Nanobody substitutions against PurS

The target was PurS, a subunit of phosphoribosylformylglycinamidine synthase, from the Terrabacteria group.

Target sequence: MEETFSVRVDVMLRQEINDPQGLAIANGLRELGYHEVSKVRAGKRIDLQLRAENAEDAITKADSMASSLLANLVIEDYSITLI

Starting nanobody: QVQLVESGGGSVQAGGSLRLSCAASGNISIIKTVGWFRQAPGKEREGVAALYIGNGNTYYADSVKGRFTVSLDNAKNTVYLQMNSLKPEDTALYYCAAARGTYSGFWYFIKIYAYWGQGTQVTVSA

Predicted complex (target, then binder):
Amino acid sequence: MEETFSVRVDVMLRQEINDPQGLAIANGLRELGYHEVSKVRAGKRIDLQLRAENAEDAITKADSMASSLLANLVIEDYSITLI
Amino acid sequence: QVQLVESGGGSVQAGGSLRLSCAASGNISIIKTVGWFRQAPGKEREGVAALYIGNGNTYYADSVKGRFTVSLDNAKNTVYLQMNSLKPEDTALYYCAAARGTYSGFWYFIKIYAYWGQGTQVTVSA
């Protein structure tokens, strides 16, 4: 019997990859007076619902989706959480 | 595109120690989790330990907690499994495996591991 699972996929650029969005955010914060900011990294949080037989099946399906579509594995890392 | 090679298996008396090595080569930048699995004759493959490369978090099966330690040598692209206080029940073929993401407490799900080594035999005699 299949159930609906809520899964969170967090996608971030790898640390060695330049992050223009993070740099722009850091510059903006410093211009607003937050000079304590040294580094900002930005990514995507993707929450999705999927049907699966159990938690293992849900994580396995989400992993396939992440590695094939949700993350660009050349430049990004991802992590998967059940929510 | 990722190659994993285990070494360090062998025969040992109960109470002894062994250190397994898993050397990674190829496109290793996409690997975020390394896991150790084992399979005893007539049994299903089971998770033993895992290490999440980015944050260094480690996870262990209850049957090996306190006896086994997983670690990473970044310079050598090698993950180790230190196995202490070995028991006959630890006799199995040990596999190194690698996954492209991290999975919180779900490190032991075999199907998330895309890359596997050939295995190295560990035999623990009474």
């Amino acid at each position: 019997m299949e159930e609906t699972f809520s899964v969170r996929v967090d996608v971030m650029l790898r640390q060695e990859i330049n992050d223009p969005q993070g740099l722009a955010i850091a510059n903006g914060l410093r211009e607003l007076g937050y000079h304590e900011v040294s580094k900002v990294r930005a990514g995507k949080r993707i929450d999705l619902q999927l049907r699966a037989e159990n938690a293992e099946d849900a994580i396995t399906k989400a992993d396939s989706m992440a590695s094939s579509l949700l993350a660009n594995l050349v430049i990004e890392d991802y992590s998967i959480t059940l929510i | 595109q990722v190659q994993l090679v285990e070494s360090g298996g062998g025969s040992v008396q109960a109470g002894g120690s062994l250190r397994l090595s898993c050397a990674a080569s190829g496109n290793i930048s996409i690997i975020k989790t390394v896991g150790w699995f084992r399979q005893a004759p007539g049994k299903e493959r089971e998770g033993v330990a895992a290490l999440y490369i980015g944050n260094g978090n480690t996870y262990y099966a209850d049957s090996v907690k306190g006896r086994f330690t997983v670690s990473l040598d970044n310079a050598k692209n090698t993950v180790y499994l230190q196995m202490n206080s070995l028991k006959p029940e630890d006799t199995a073929l040990y596999y190194c495996a690698a996954a492209r993401g991290t999975y919180s407490g779900f490190w032991y799900f075999i199907k998330i591991y895309a890359y596997w080594g050939q295995g190295t035999q560990v035999t623990v005699s009474a």

The site comprised a helical face (Ala55 to Ser67), a strand (Asp77 to Leu82) and the loop residues Arg14 and Leu73. All structures and outcomes below were computed, not measured. Numbering is sequential along each chain, with no antibody scheme applied.

1. R100K, G101D and F106Y altered CDR3, where Arg100 lay against target Leu73 and Tyr78, Gly101 grazed Tyr78, and Phe106 covered Ile59 and Leu82. In the prediction, the substitutions appeared to impair binding severely. No reliable complex emerged, so contacts could not identify the cause.

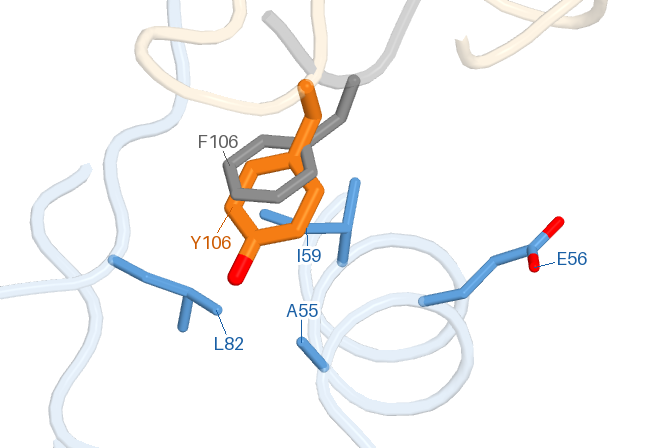
F106Y near target Ala55, Glu56, Ile59 and Leu82, with the old side chain gray, the new one orange and target residues blue. Throughout, dashed lines are the polar contacts of just the one model drawn; the text goes by what most predictions agree on, which may be fewer bonds.

2. I112L replaced an isoleucine that skimmed target Ile59, Thr60 and Asp63. Recognition was predicted to continue essentially unaltered, and the start remained the working design. Leucine sat closer to Ile59 and Asp63, but binder Arg100 and Phe109 lost contacts, perhaps cancelling the gain.

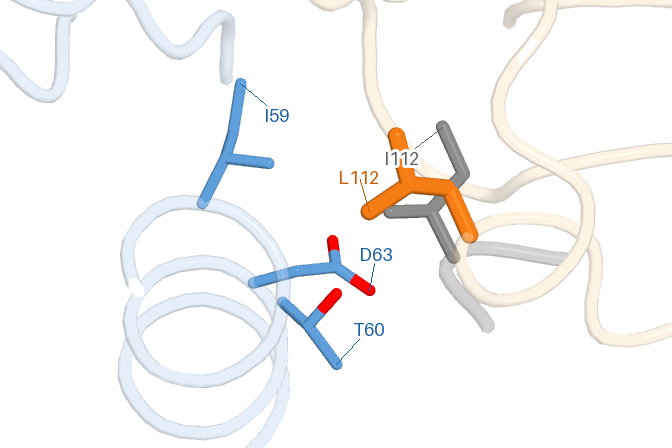
I112L beside target Ile59, Thr60 and Asp63.

3. I28L changed a CDR1 residue without lasting target contact, and Y103F a tyrosine that touched target Ile80 and hydrogen-bonded to Asp63. This mutant was predicted to bind less strongly and was dropped. Phenylalanine still met both residues and added Ile59, but lacked the hydroxyl for the hydrogen bond. That was the likelier cause, although I28L was not tested separately.

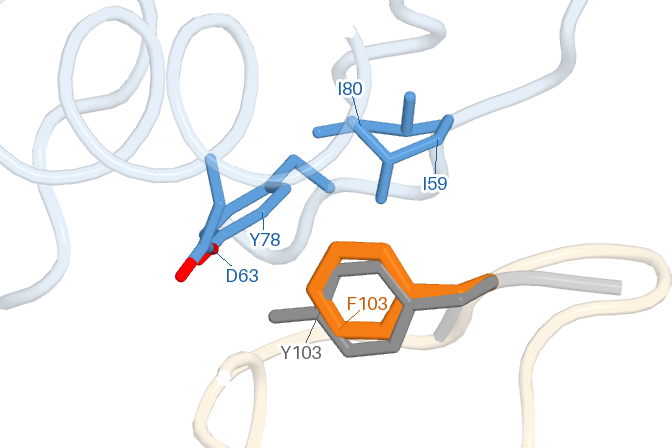
Y103F among target Ile59, Asp63, Tyr78 and Ile80.

4. R100H and F106A replaced the arginine against target Leu73 and Tyr78 and the ring over Ile59 and Leu82. Together they appeared binding-neutral in the model and were not kept. Histidine preserved the arginine's contacts, whereas alanine hardly reached Ile59. New hydrogen bonds from binder Thr102 and Ser104 to the target strand may have compensated.

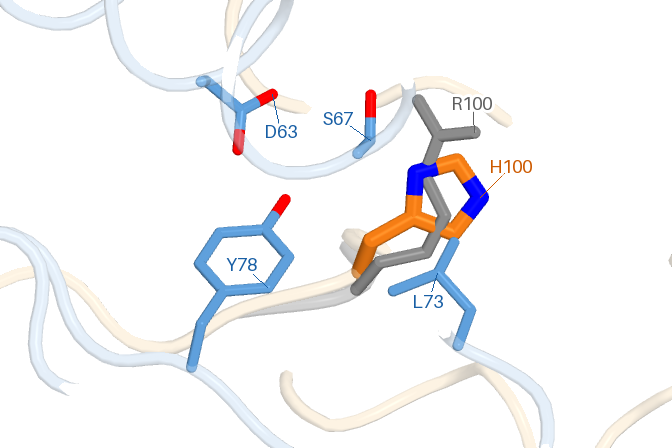
R100H with target Asp63, Ser67, Leu73 and Tyr78.

5. S29V and K32R altered CDR1, where Ser29 brushed target Arg14 and Lys32 formed a salt bridge with Asp77, close to Arg14's like charge. Introducing them gave a predicted improvement in binding, and the mutant became the working design. The Val29 backbone hydrogen-bonded to Arg14, while Arg32 kept the salt bridge and leaned on Arg14. CDR3 also gained hydrogen bonds to target Ser79 and Ile80, so the benefit may have been spread across both loops.

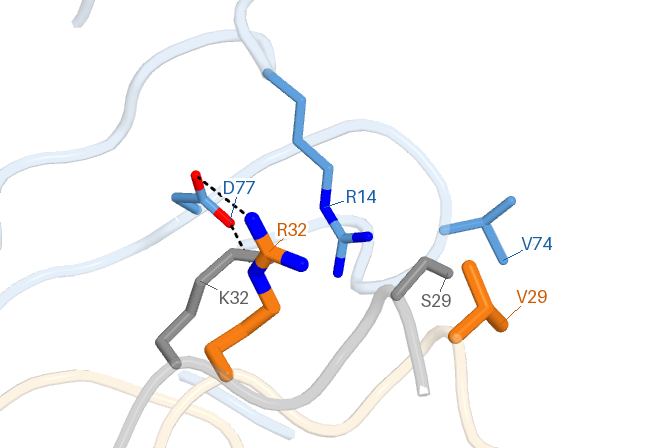
K32R and S29V near target Arg14, Val74 and Asp77.

6. R100T removed an arginine that now paired with target Asp63 and touched Ser67 and Leu73, while G101N replaced the glycine beside Tyr78. The pair appeared to impair modelled binding greatly. No dependable placement was found; the missing salt bridge or the added bulk at 101 could have been responsible.

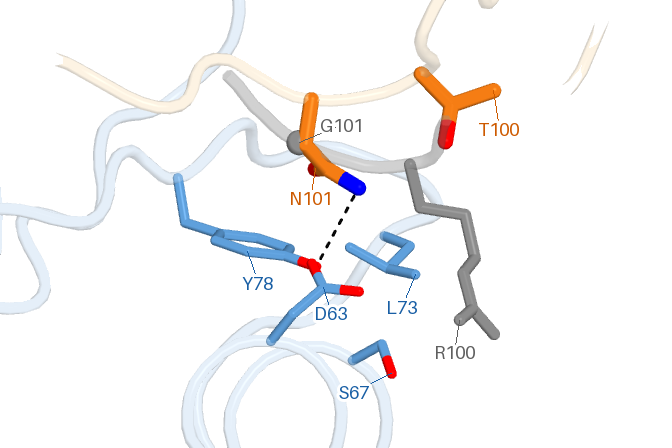
R100T and G101N with target Asp63, Ser67, Leu73 and Tyr78.

7. G101N, again beside target Tyr78, was combined with T102V. Thr102 had hydrogen-bonded to Ser79 and paired its backbone with Tyr78 and Ile80. Recognition was predicted to deteriorate sharply, and the complex could not be modelled with confidence. Valine lacks threonine's hydroxyl, but suspicion also fell on replacing Gly101, which this mutant shared with mutants 1 and 6.

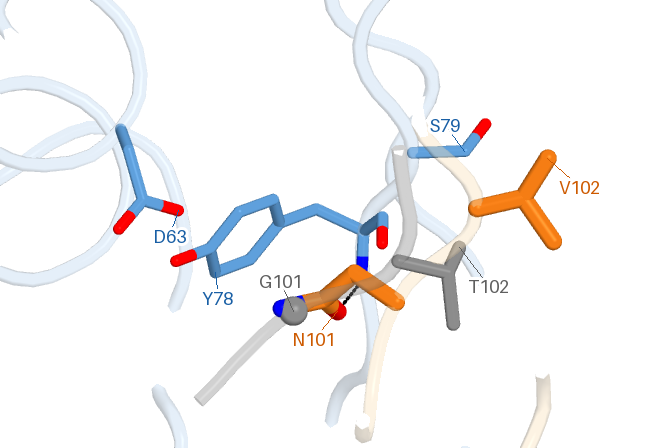
T102V and G101N near target Asp63, Tyr78 and Ser79.

8. R32S and R100H removed the arginines paired with target Asp77 and Asp63, respectively, and I112L changed a residue loosely touching Ile59 and Asp63. This mutant was expected to bind more strongly and became the working design. Ser32 scarcely reached Asp77, His100 rested on Leu73 and Tyr78, Leu112 met Ile59 and Asp63, and the Gly101 backbone hydrogen-bonded to Tyr78. Removing a positive charge near target Arg14 may have helped, though no substitution could be credited alone. Neither salt bridge seemed essential.

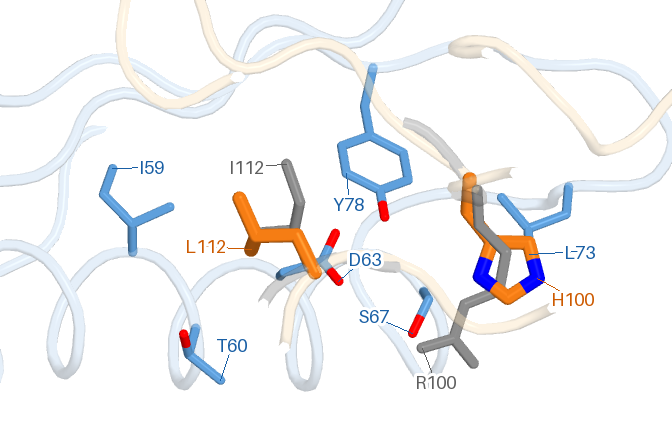
R100H and I112L with target Ile59, Thr60, Asp63, Ser67, Leu73 and Tyr78.

9. F109L replaced a ring lying against target Glu56. Taken on its own, it appeared to favor binding in the model and joined the working design. Leucine kept the Glu56 contact and binder Lys111 settled against target Thr60, although the backbone hydrogen bonds from Val29 and Gly101 disappeared. The smaller side chain probably let CDR3 fit the helix better.

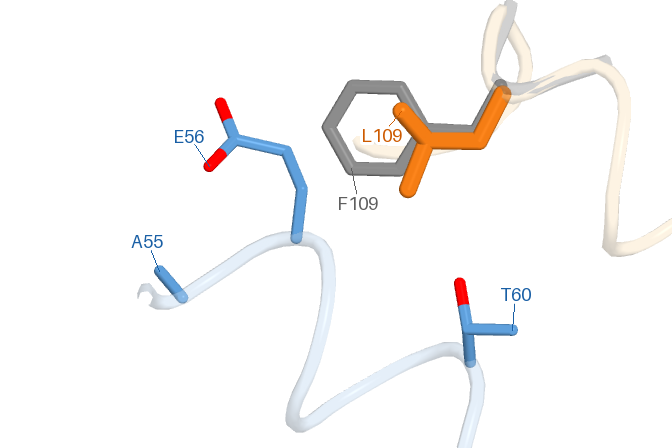
F109L beside target Ala55, Glu56 and Thr60.

10. V29W, I30D and L109K changed a valine grazing target Arg14, an isoleucine against Leu73 and the leucine on Glu56. The result was a steep decline in predicted binding. Trp29 reached Val74 and hydrogen-bonded to Arg14 through its backbone, and Lys109 formed a salt bridge with Glu56, but Asp30 largely lost Leu73. Placing a charge beside that hydrophobic residue was one plausible cost.

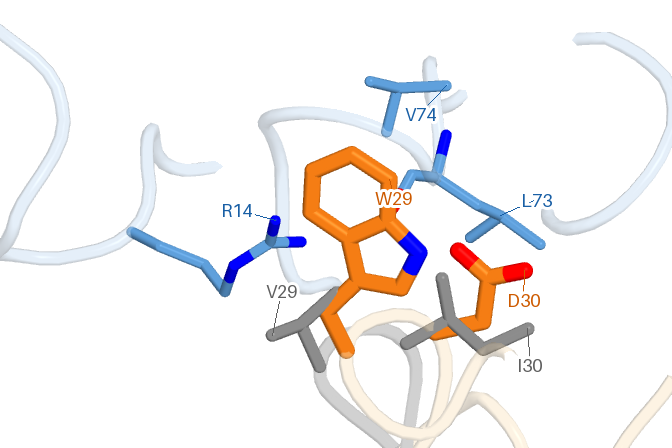
V29W and I30D near target Arg14, Leu73 and Val74.

11. Y103F, F106I and L109Y altered the tyrosine bonded to target Asp63, the ring spanning Ala55, Glu56, Ile59 and Leu82, and the leucine on Glu56. Computed binding appeared badly impaired. Phe103 lost the hydrogen bond, Ile106 retained only Ile59, and Tyr109 stayed on Glu56. Binder Tyr108 also lost a hydrogen bond to Glu56, and Lys111 left Thr60, suggesting a generally poorer fit along the helix.

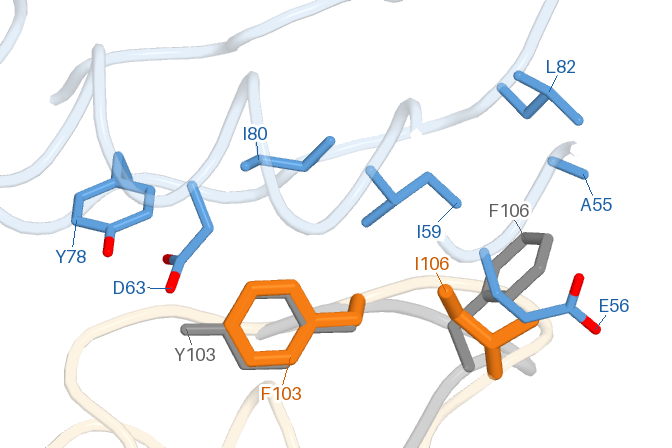
Y103F and F106I with target Ala55, Glu56, Ile59, Asp63, Tyr78, Ile80 and Leu82.

12. S104M replaced a serine at the edge of target Ile80 and Thr81, and L109K the leucine on Glu56. Recognition was expected to deteriorate greatly. Met104 lay on Thr81 and paired its backbone with Ile80, while Lys109 again formed its salt bridge. However, binder Tyr108 and Lys111 lost their helix contacts, a trade that may have outweighed these gains.

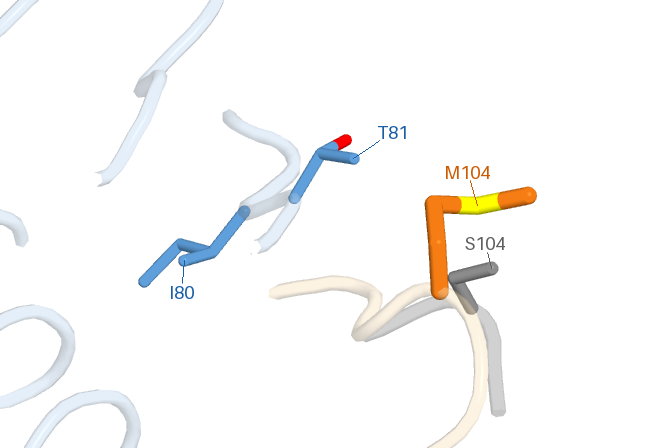
S104M beside target Ile80 and Thr81.

13. H100L, G101I and Y108M replaced the histidine on target Leu73 and Tyr78, the glycine near Asp63 and Tyr78, and the tyrosine bonded to Glu56. The mutant was predicted to bind far less strongly. It had no trustworthy bound arrangement, as with the earlier Gly101 replacements, though the other substitutions could have contributed.

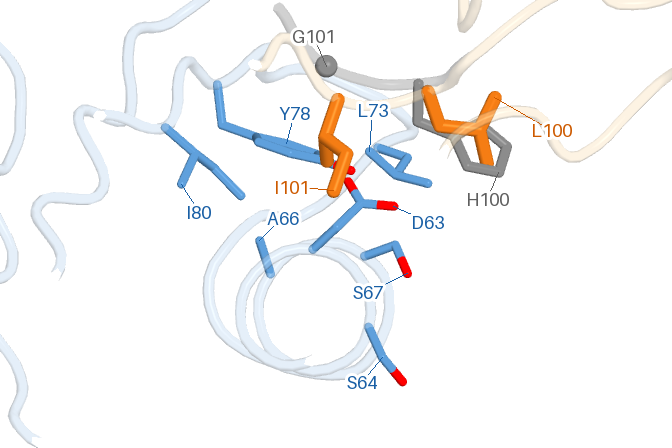
H100L and G101I laid onto the earlier design's pose, with target residues including Asp63, Ser67, Leu73 and Tyr78.

14. G101F put a ring where glycine had lightly touched target Asp63 and Tyr78. On its own, it appeared to disfavor modelled binding strongly. Phe101 reached Tyr78, but binder Tyr103 lost Asp63 and took over Thr102's backbone pairing with Ile80. The loop had apparently slipped along the strand, suggesting that position 101 needed glycine's small size or backbone flexibility.

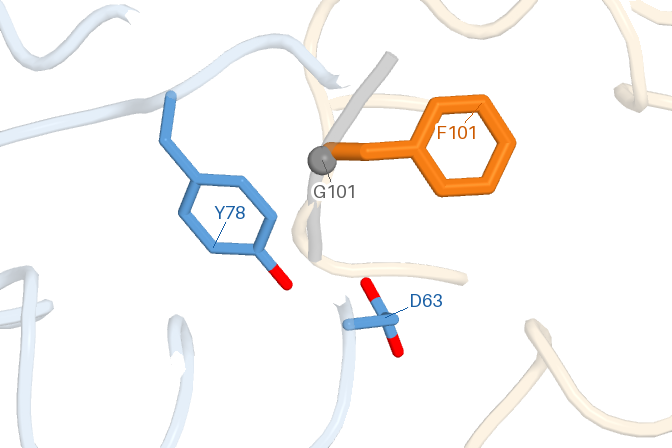
G101F with target Asp63 and Tyr78.

15. S104D changed the serine skirting target Ile80 and Thr81, and F106Y the ring over Ala55, Glu56, Ile59 and Leu82. They produced no real shift in predicted binding and were not kept. Asp104 remained peripheral, and Tyr106 preserved the ring's contacts. This tolerance made F106Y an unlikely explanation for mutant 1.

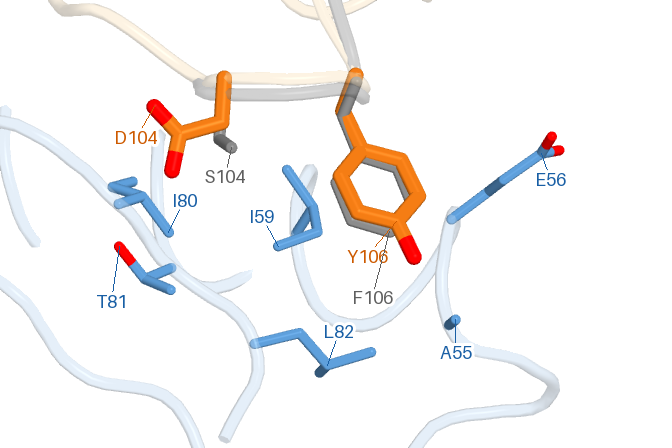
F106Y and S104D near target Ala55, Glu56, Ile59, Ile80, Thr81 and Leu82.

16. I30T replaced the isoleucine against target Leu73. It appeared to have little effect on computed binding, and the working design stood. Threonine still touched Leu73, probably because it retains a branched shape and a methyl group.

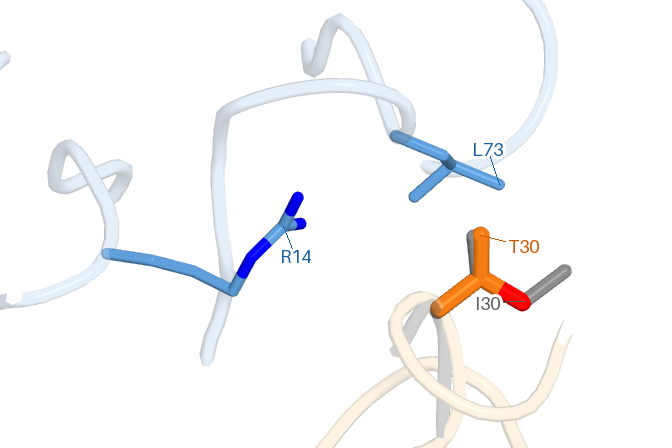
I30T near target Arg14 and Leu73.

The best design was mutant 9, which carried S29V, K32S, R100H, F109L and I112L. It was predicted to bind far better than the start, with a confidently modelled interface.

Final nanobody: QVQLVESGGGSVQAGGSLRLSCAASGNIVIISTVGWFRQAPGKEREGVAALYIGNGNTYYADSVKGRFTVSLDNAKNTVYLQMNSLKPEDTALYYCAAAHGTYSGFWYLIKLYAYWGQGTQVTVSA

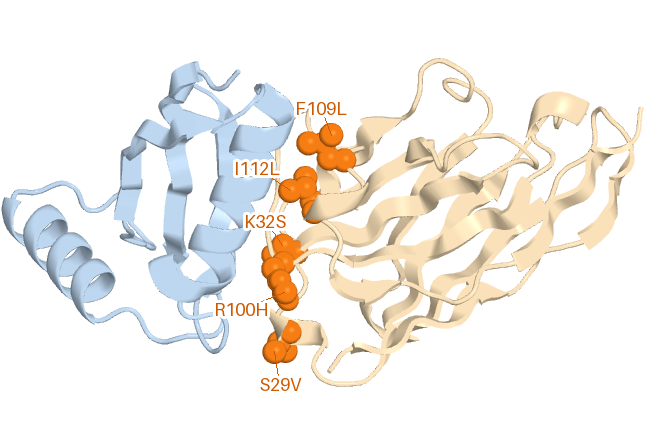
The final complex, with the target pale blue, the binder pale orange and side chains that differ from the start as orange spheres.

The predictions favored an interface carried mainly by CDR3, with glycine at 101 and the Thr102 backbone paired with target Tyr78 and Ile80. On the helix, they favored tyrosines at 103 and 108, hydrogen-bonded to target Asp63 and Glu56, along with Lys111 against Thr60 and the compact, nonpolar Leu109 and Leu112. Either phenylalanine or tyrosine at 106 covered target Ile59 and Leu82, although alanine was tolerated in one combination. Target Leu73 suited histidine at 100 and an uncharged, branched residue at 30.

The clearest change to avoid was replacing Gly101. Phenylalanine at 103, aspartate at 30, and lysine or tyrosine at 109 were also disfavored, though only ever alongside other substitutions. Overall, the predictions rewarded close fit and preserved strand pairing more than added salt bridges.